# Side-chain changes in a nanobody directed at a putative redox protein

The surface covered by this nanobody centred on a helix bearing both hydrophobic and acidic side chains, and extended to the preceding loop and neighbouring strands. It belonged to a putative redox protein from Hyphomicrobiales, annotated as a regulator of disulfide bond formation. All structures and binding changes described here were computed by a predictive model, not measured.

Target sequence: MNFDAELDTLGLQCPLPVLKARKRLGEMPAGAVLCLVSDDPLSAIDVPFFCSEAGHELLSSVTEGSAISFLIRKRP

Starting nanobody (VHH) sequence: EVQLVESGGGVVQPGGSLRLSCAASGFTLSEYIMYWYRQAAGIERELIASIIPDGRTRYVKSVKGRFTISRDNSENTMYLQMNSLRAEDTGLYYCAKTQQPFDSKNLNLTRENLYWGQGTLVTVSS

The predicted pose of the binder on its target:
């Protein structure tokens, strides 16, 4: 999948992946897509919650081993 | 056959409490990510709470501290304990699950890929 930025948060525990994603998305234009990579199991619920609360769109999630890659489209 | 059946909704006064149940059949509830959503009239369904297999949970700010998810594996049932209810908590409450188990290579976390129950109505009014 195509994305405009990648944020590697492997080895980081919640809430750090979402906090870093919030900061990076704040620096991106509306409609841009962030690929967030996390291996903390809690990200599987923390990331969808963040997207719902912030109004961003979770386009996809892909699991590879212990890592989940999220594609997040910044709200307009 | 996979089923999610919500129950426990009703009419309650502001400040009151209710406990919702989500009875699962056709799968082992504790192997999946489970959710509670709610829908007020004229509004899209809102994710309010989640639990993953190891028991860790998340809540939206508007319910954190008032609502608690729990599970009973022997009953294959998830619960939502709702305390200090407010008028804005009125709505149709749904439980939902991911299509795949938490440890699946194909786990898809998008809303479009959730499996939904039928909903149970909660009305908070005097």
């Amino acid at each position: 999948m195509n994305f405009d930025a990648e944020l590697d948060t492997l080895g980081l525990q919640c809430p750090l992946p979402v906090l870093k994603a919030r900061k990076r998305l704040g620096e991106m234009p509306a409609g841009a897509v962030l690929c967030l990579v996390s291996d903390d199991p809690l990200s599987a619920i923390d990331v969808p919650f963040f997207c719902s609360e912030a109004g961003h769109e979770l386009l996809s999630s892909v699991t590879e081993g212990s890592a989940i890659s999220f594609l997040i489209r910044k709200r307009p | 056959e996979v089923q999610l059946v919500e129950s426990g909704g009703g009419v309650v006064q502001p400040g009151g409490s209710l406990r919702l149940s989500c009875a699962a059949s056709g799968f082992t509830l504790s192997e999946y990510i489970m959710y509670w959503y709610r829908q007020a009239a004229g509004i899209e369904r809102e994710l309010i709470a989640s639990i993953i297999p190891d028991g860790r949970t998340r809540y939206v700010k508007s319910v954190k501290g008032r609502f608690t998810i729990s599970r009973d594996n022997s009953e294959n049932t998830m619960y939502l304990q709702m305390n200090s209810l407010r008028a804005e908590d009125t709505g149709l409450y749904y439980c939902a699950k991911t299509q795949q188990p938490f440890d699946s290579k194909n786990l898809n976390l998008t809303r479009e890929n959730l499996y939904w129950g039928q909903g149970t109505l909660v009305t908070v009014s005097s």

Residues were numbered sequentially along each chain, without an antibody numbering scheme. Initially, the binder's CDR2, with I33 of CDR1 and the framework residues L47 and V60, covered target I45 and F49 on the helix. Binder R56 and R58 paired with target D40 and D46, respectively, while CDR3 stretched from the start of the helix to the strands.

## Round 1: S104H

The change S104H replaced a CDR3 serine that only grazed target T63. Relative to the starting design, predicted affinity was neither appreciably raised nor lowered, and the starting design remained the current lead. Histidine made the same glancing contact, suggesting that its ring found nothing further to engage.

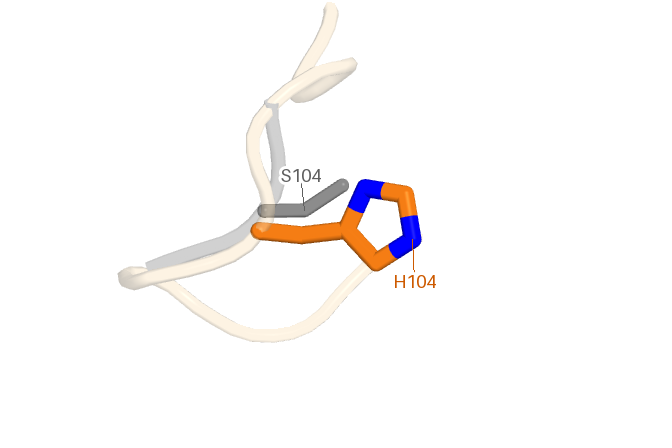
Close-up of S104H, with the old side chain gray and the new one orange; target residues, otherwise blue, are too distant to be drawn. These views use one predicted model apiece and draw its polar contacts as dashes; the discussion ignores those that don't recur across predictions.

## Round 2: D103Y

Binder D103, a CDR3 residue without persistent target contact, was changed to tyrosine. The predicted outcome was a gain of affinity, and D103Y entered the current lead. Tyrosine formed no lasting contact either, and binder R58 ceased to touch target L42. The contacts did not explain the gain, although an effect on loop conformation or charge was conceivable.

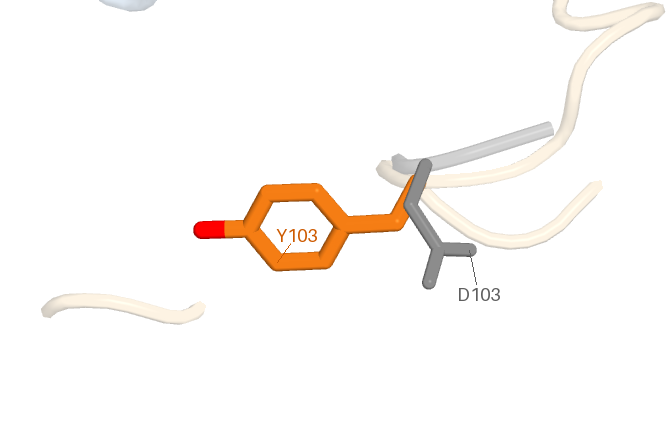
Close-up of D103Y, with no target residue near enough to be drawn.

## Round 3: R56L

In CDR2, R56L replaced an arginine that lay against target L42. Modelled binding was far worse than that of the current lead, so arginine stayed. Leucine preserved the L42 contact, which pointed to the missing charge as the cause. The salt bridge to target D40 seen at the start was not evident in the current lead, however, leaving this explanation tentative.

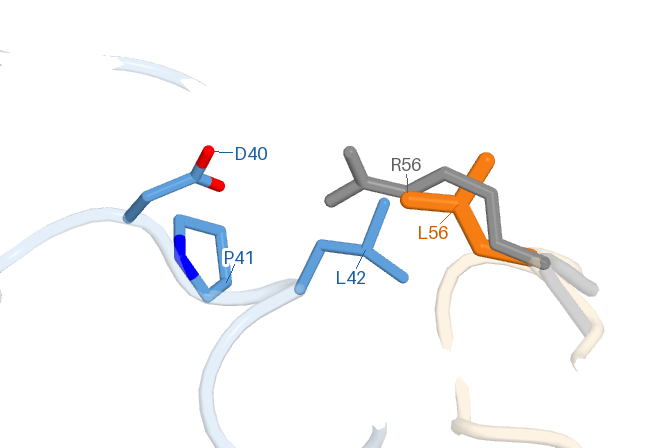
Binder R56L beside target D40, P41 and L42.

## Round 4: R56F

The same arginine, resting on target L42, was next changed to phenylalanine. Computationally, the R56F binder compared very unfavorably with the current lead and was set aside. The ring also reached L42, so a larger hydrophobic group apparently could not substitute for a positive charge near target D40.

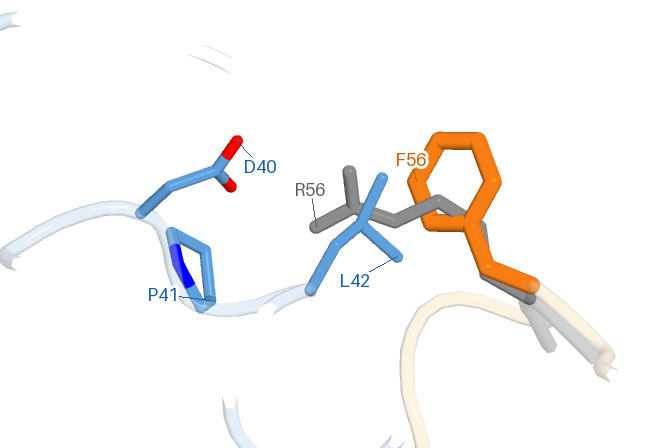
Binder R56F beside target D40, P41 and L42.

## Round 5: L109I

The change L109I altered a CDR3 leucine that nestled among target A44, S61, I68 and F70 and formed a backbone hydrogen bond with S61. The mutant was expected to bind less avidly than the current lead and was not kept. Isoleucine retained the hydrogen bond but exchanged target I68 for P48 and L58. Branching nearer the backbone probably fitted less well between helix and strands, despite the new neighbours.

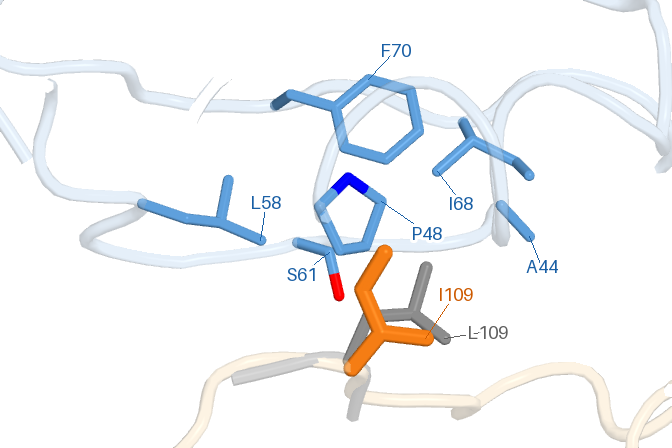
Binder L109I among target A44, P48, L58, S61, I68 and F70.

## Round 6: T110S

With T110S, a methyl group was removed from the CDR3 threonine that contacted target S60. The current lead was predicted to remain the better binder. Serine merely brushed target L58, L59 and S60, and binder L109 lost touch with target I68. The methyl group may have helped seat this stretch of CDR3 against the strands.

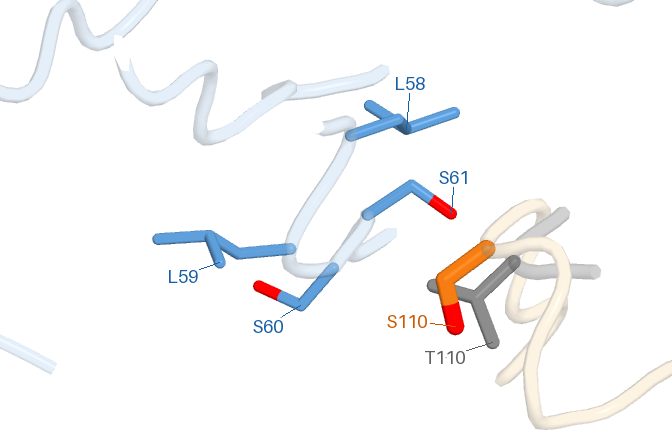
Binder T110S alongside target L58, L59, S60 and S61.

## Round 7: R58A

The change R58A shortened a CDR2 arginine that lay across target I45, D46 and F49 and formed a salt bridge with D46. Predicted affinity was lowered relative to the current lead, which was retained. Alanine still touched I45 and F49 but made no contact with D46, so loss of the charge pair was the likely cost.

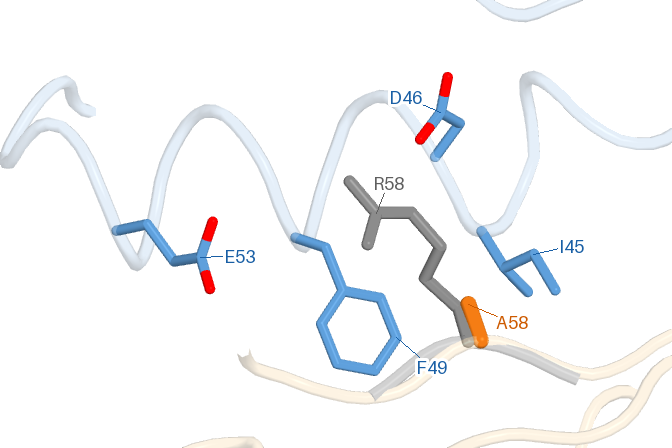
Binder R58A with target I45, D46, F49 and E53.

## Round 8: I52P

Binder I52, which met target I45 from CDR2, was changed to proline. A loss of affinity was predicted, and I52P was discarded. Proline kept the I45 contact, but binder F102 shifted from target A44 to I45, and binder L109 parted from target I68. Its rigid ring may have altered CDR2 enough to disturb how CDR3 met the target.

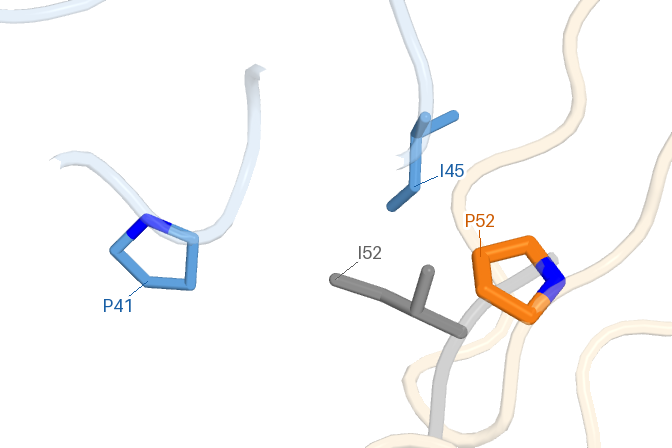
Binder I52P near target P41 and I45.

## Round 9: I52L

The change I52L placed leucine at the same position, where isoleucine touched only target I45. Modelled binding was better than that of the current lead, and the change was carried forward with D103Y. Leucine reached both L42 and I45 of the target, and binder R58 regained its contact with L42. Moving the branch point outward probably allowed fuller coverage of this hydrophobic patch.

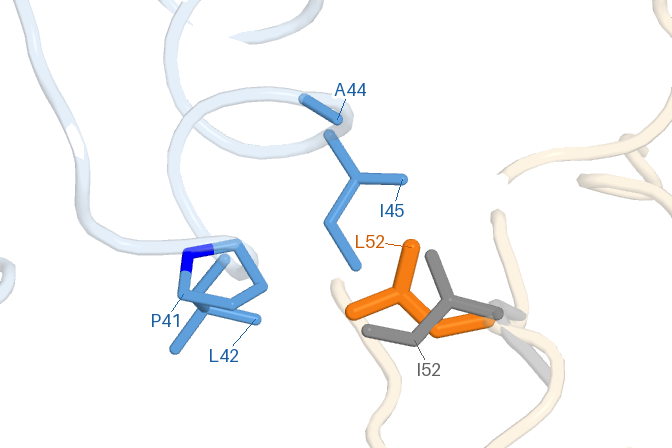
Binder I52L with target P41, L42, A44 and I45.

## Round 10: T57Y

Binder T57 in CDR2, in only marginal contact with target I45, was changed to tyrosine. In the computation, this binder compared favorably with the current lead, which became I52L/T57Y/D103Y. Tyrosine likewise only skimmed I45, so direct contacts offered no explanation for the improvement.

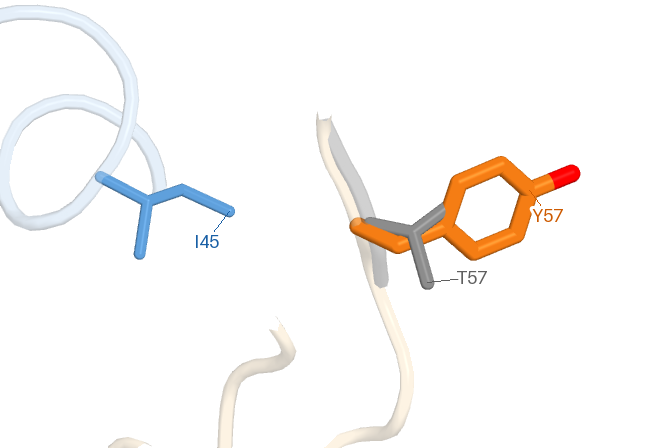
Binder T57Y near target I45.

## Round 11: R56L

The change R56L was applied to the updated lead, in which the arginine both touched target L42 and formed a salt bridge with target D40. The mutant was expected to bind far less avidly than the current lead and was rejected. Leucine kept only the L42 contact, and binder R58 no longer packed closely against target D46. The result strengthened the inference that charge mattered at binder position 56.

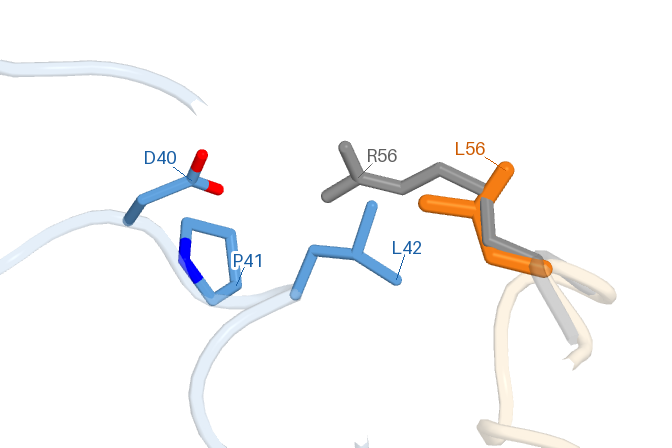
Binder R56L with target D40, P41 and L42.

## Round 12: S50H

The change S50H enlarged a small CDR2 residue that sat against target I45 and F49. The current lead was predicted to remain by far the better binder. The variant could not be placed on the target with confidence, so its contacts were unknown. One possibility was that an imidazole ring needed more room than this site allowed.

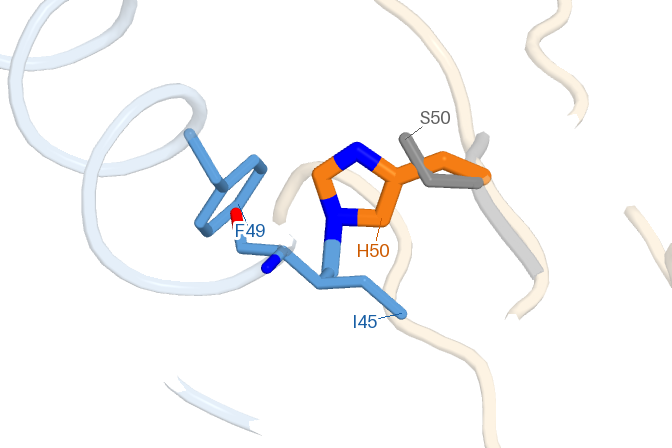
Binder S50H with target I45 and F49.

## Round 13: R56P

Proline was substituted for binder R56, the partner of target D40 and L42. Computed affinity fell sharply relative to the current lead, and R56P was dropped. Proline touched L42 but could not form the salt bridge. Binder S50 also lost its packing with target I45, as did binder R58 with target L42 and D46, while binder L47 gained target S52. Backbone distortion may therefore have accompanied the loss of charge.

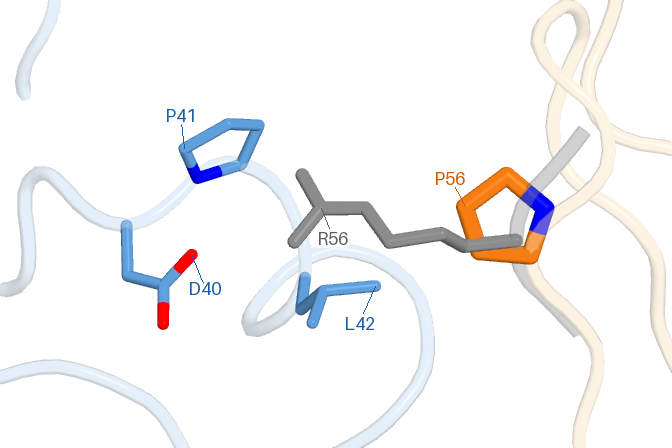
Binder R56P beside target D40, P41 and L42.

## Round 14: R58G

The change R58G removed a side chain that now spanned target L42, I45, D46 and F49, including the salt bridge to D46. The prediction was a large loss of affinity, leaving the current lead in place. Glycine scarcely reached I45 and F49, and binder I33 and L109 lost target I45 and I68, respectively. New contacts from binder L47, V60 and S104 apparently could not offset the loss of both charge and packing.

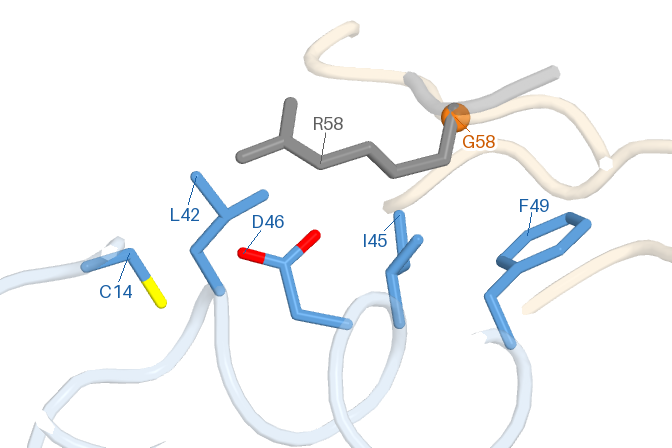
Binder R58G with target C14, L42, I45, D46 and F49.

## Round 15: F102D

In CDR3, F102D replaced a ring that covered target P41 and A44. Modelled binding was much poorer than that of the current lead, and phenylalanine was retained. Aspartate made no stable target contact, probably because a short, charged side chain was ill suited to this nonpolar patch. Binder L107 gained a backbone hydrogen bond to target S61, but binder I33 and L109 again lost target I45 and I68.

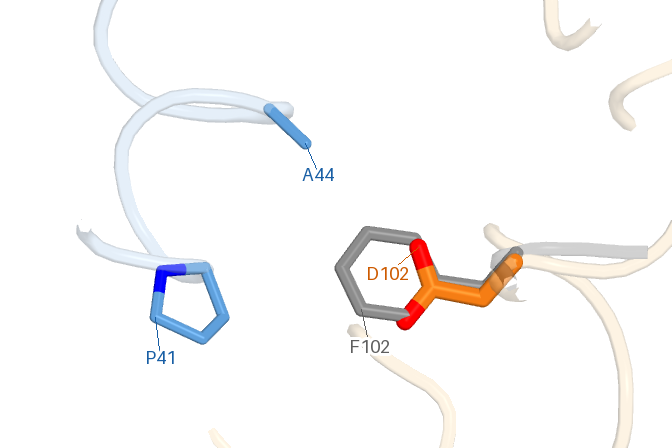
Binder F102D near target P41 and A44.

## Round 16: R58Y

With R58Y, an aromatic ring replaced the arginine that paired with target D46 and lay over L42, I45 and F49. Computationally, the variant bound far less favorably than the current lead and was not adopted. Tyrosine kept only I45 and F49, and among other shifts, binder V60 and K61 lost their contacts with target E53. Together with the alanine and glycine results, this suggested that packing could not replace the salt bridge.

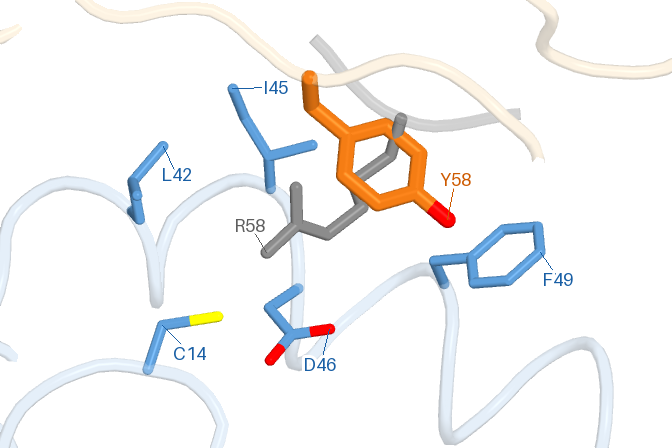
Binder R58Y with target C14, L42, I45, D46 and F49.

## Round 17: S104M

Binder S104, still at the fringe of target T63, was changed to methionine. The S104M mutant was expected to bind less tightly than the current lead and was not carried forward. Methionine also only grazed T63. Binder N106 gained a main-chain hydrogen bond with T63 and binder L47 reached target P48, whereas binder I33 and L109 lost target I45 and I68. The penalty may thus have been indirect, arising from a shift in how the binder sat.

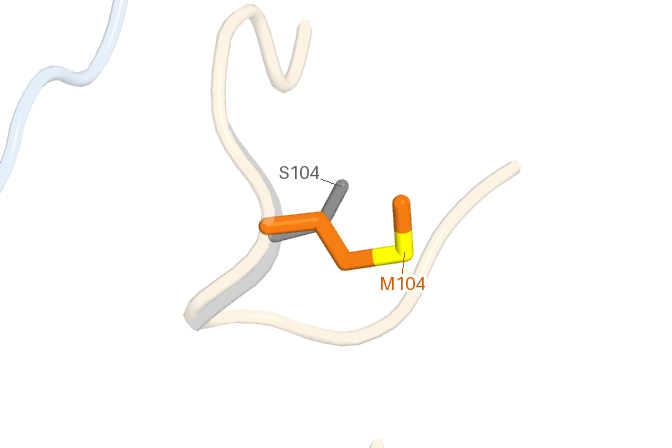
Close-up of S104M, with no target residue near enough to be drawn.

## The resulting design and the preferences of the target

The best design overall was I52L/T57Y/D103Y. It had a confidently modelled interface and was predicted to bind far better than the starting nanobody.

Final sequence: EVQLVESGGGVVQPGGSLRLSCAASGFTLSEYIMYWYRQAAGIERELIASILPDGRYRYVKSVKGRFTISRDNSENTMYLQMNSLRAEDTGLYYCAKTQQPFYSKNLNLTRENLYWGQGTLVTVSS

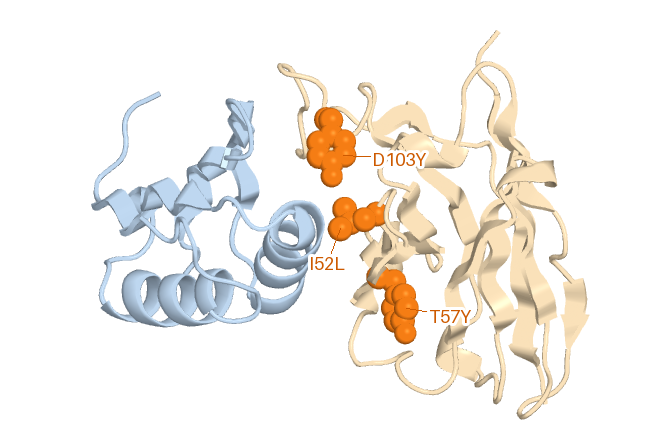
The whole final complex, with the target pale blue, the binder pale orange and the side chains that differ from the start shown as orange spheres.

The predictions favored a binder that covered the hydrophobic face of the target helix while pairing with the acidic residues beside it. Arginines at binder positions 56 and 58 served both purposes, offering aliphatic surface to target L42, I45 and F49 and positive charge to target D40 and D46. Nearby, the binder fared best with a small serine at 50 and leucine at 52. In CDR3, the predictions favored phenylalanine at 102 over the start of the helix, leucine at 109 between helix and strands, and threonine at 110 against the strand. Tyrosines at binder positions 57 and 103 also helped, for reasons the contacts did not reveal.

The same predictions argued against neutral replacements for either arginine, proline at binder positions 52 or 56, histidine at 50, aspartate at 102 and methionine at 104. Even the conservative changes L109I and T110S were disfavored, suggesting that this surface selected for side-chain shape as well as chemical character.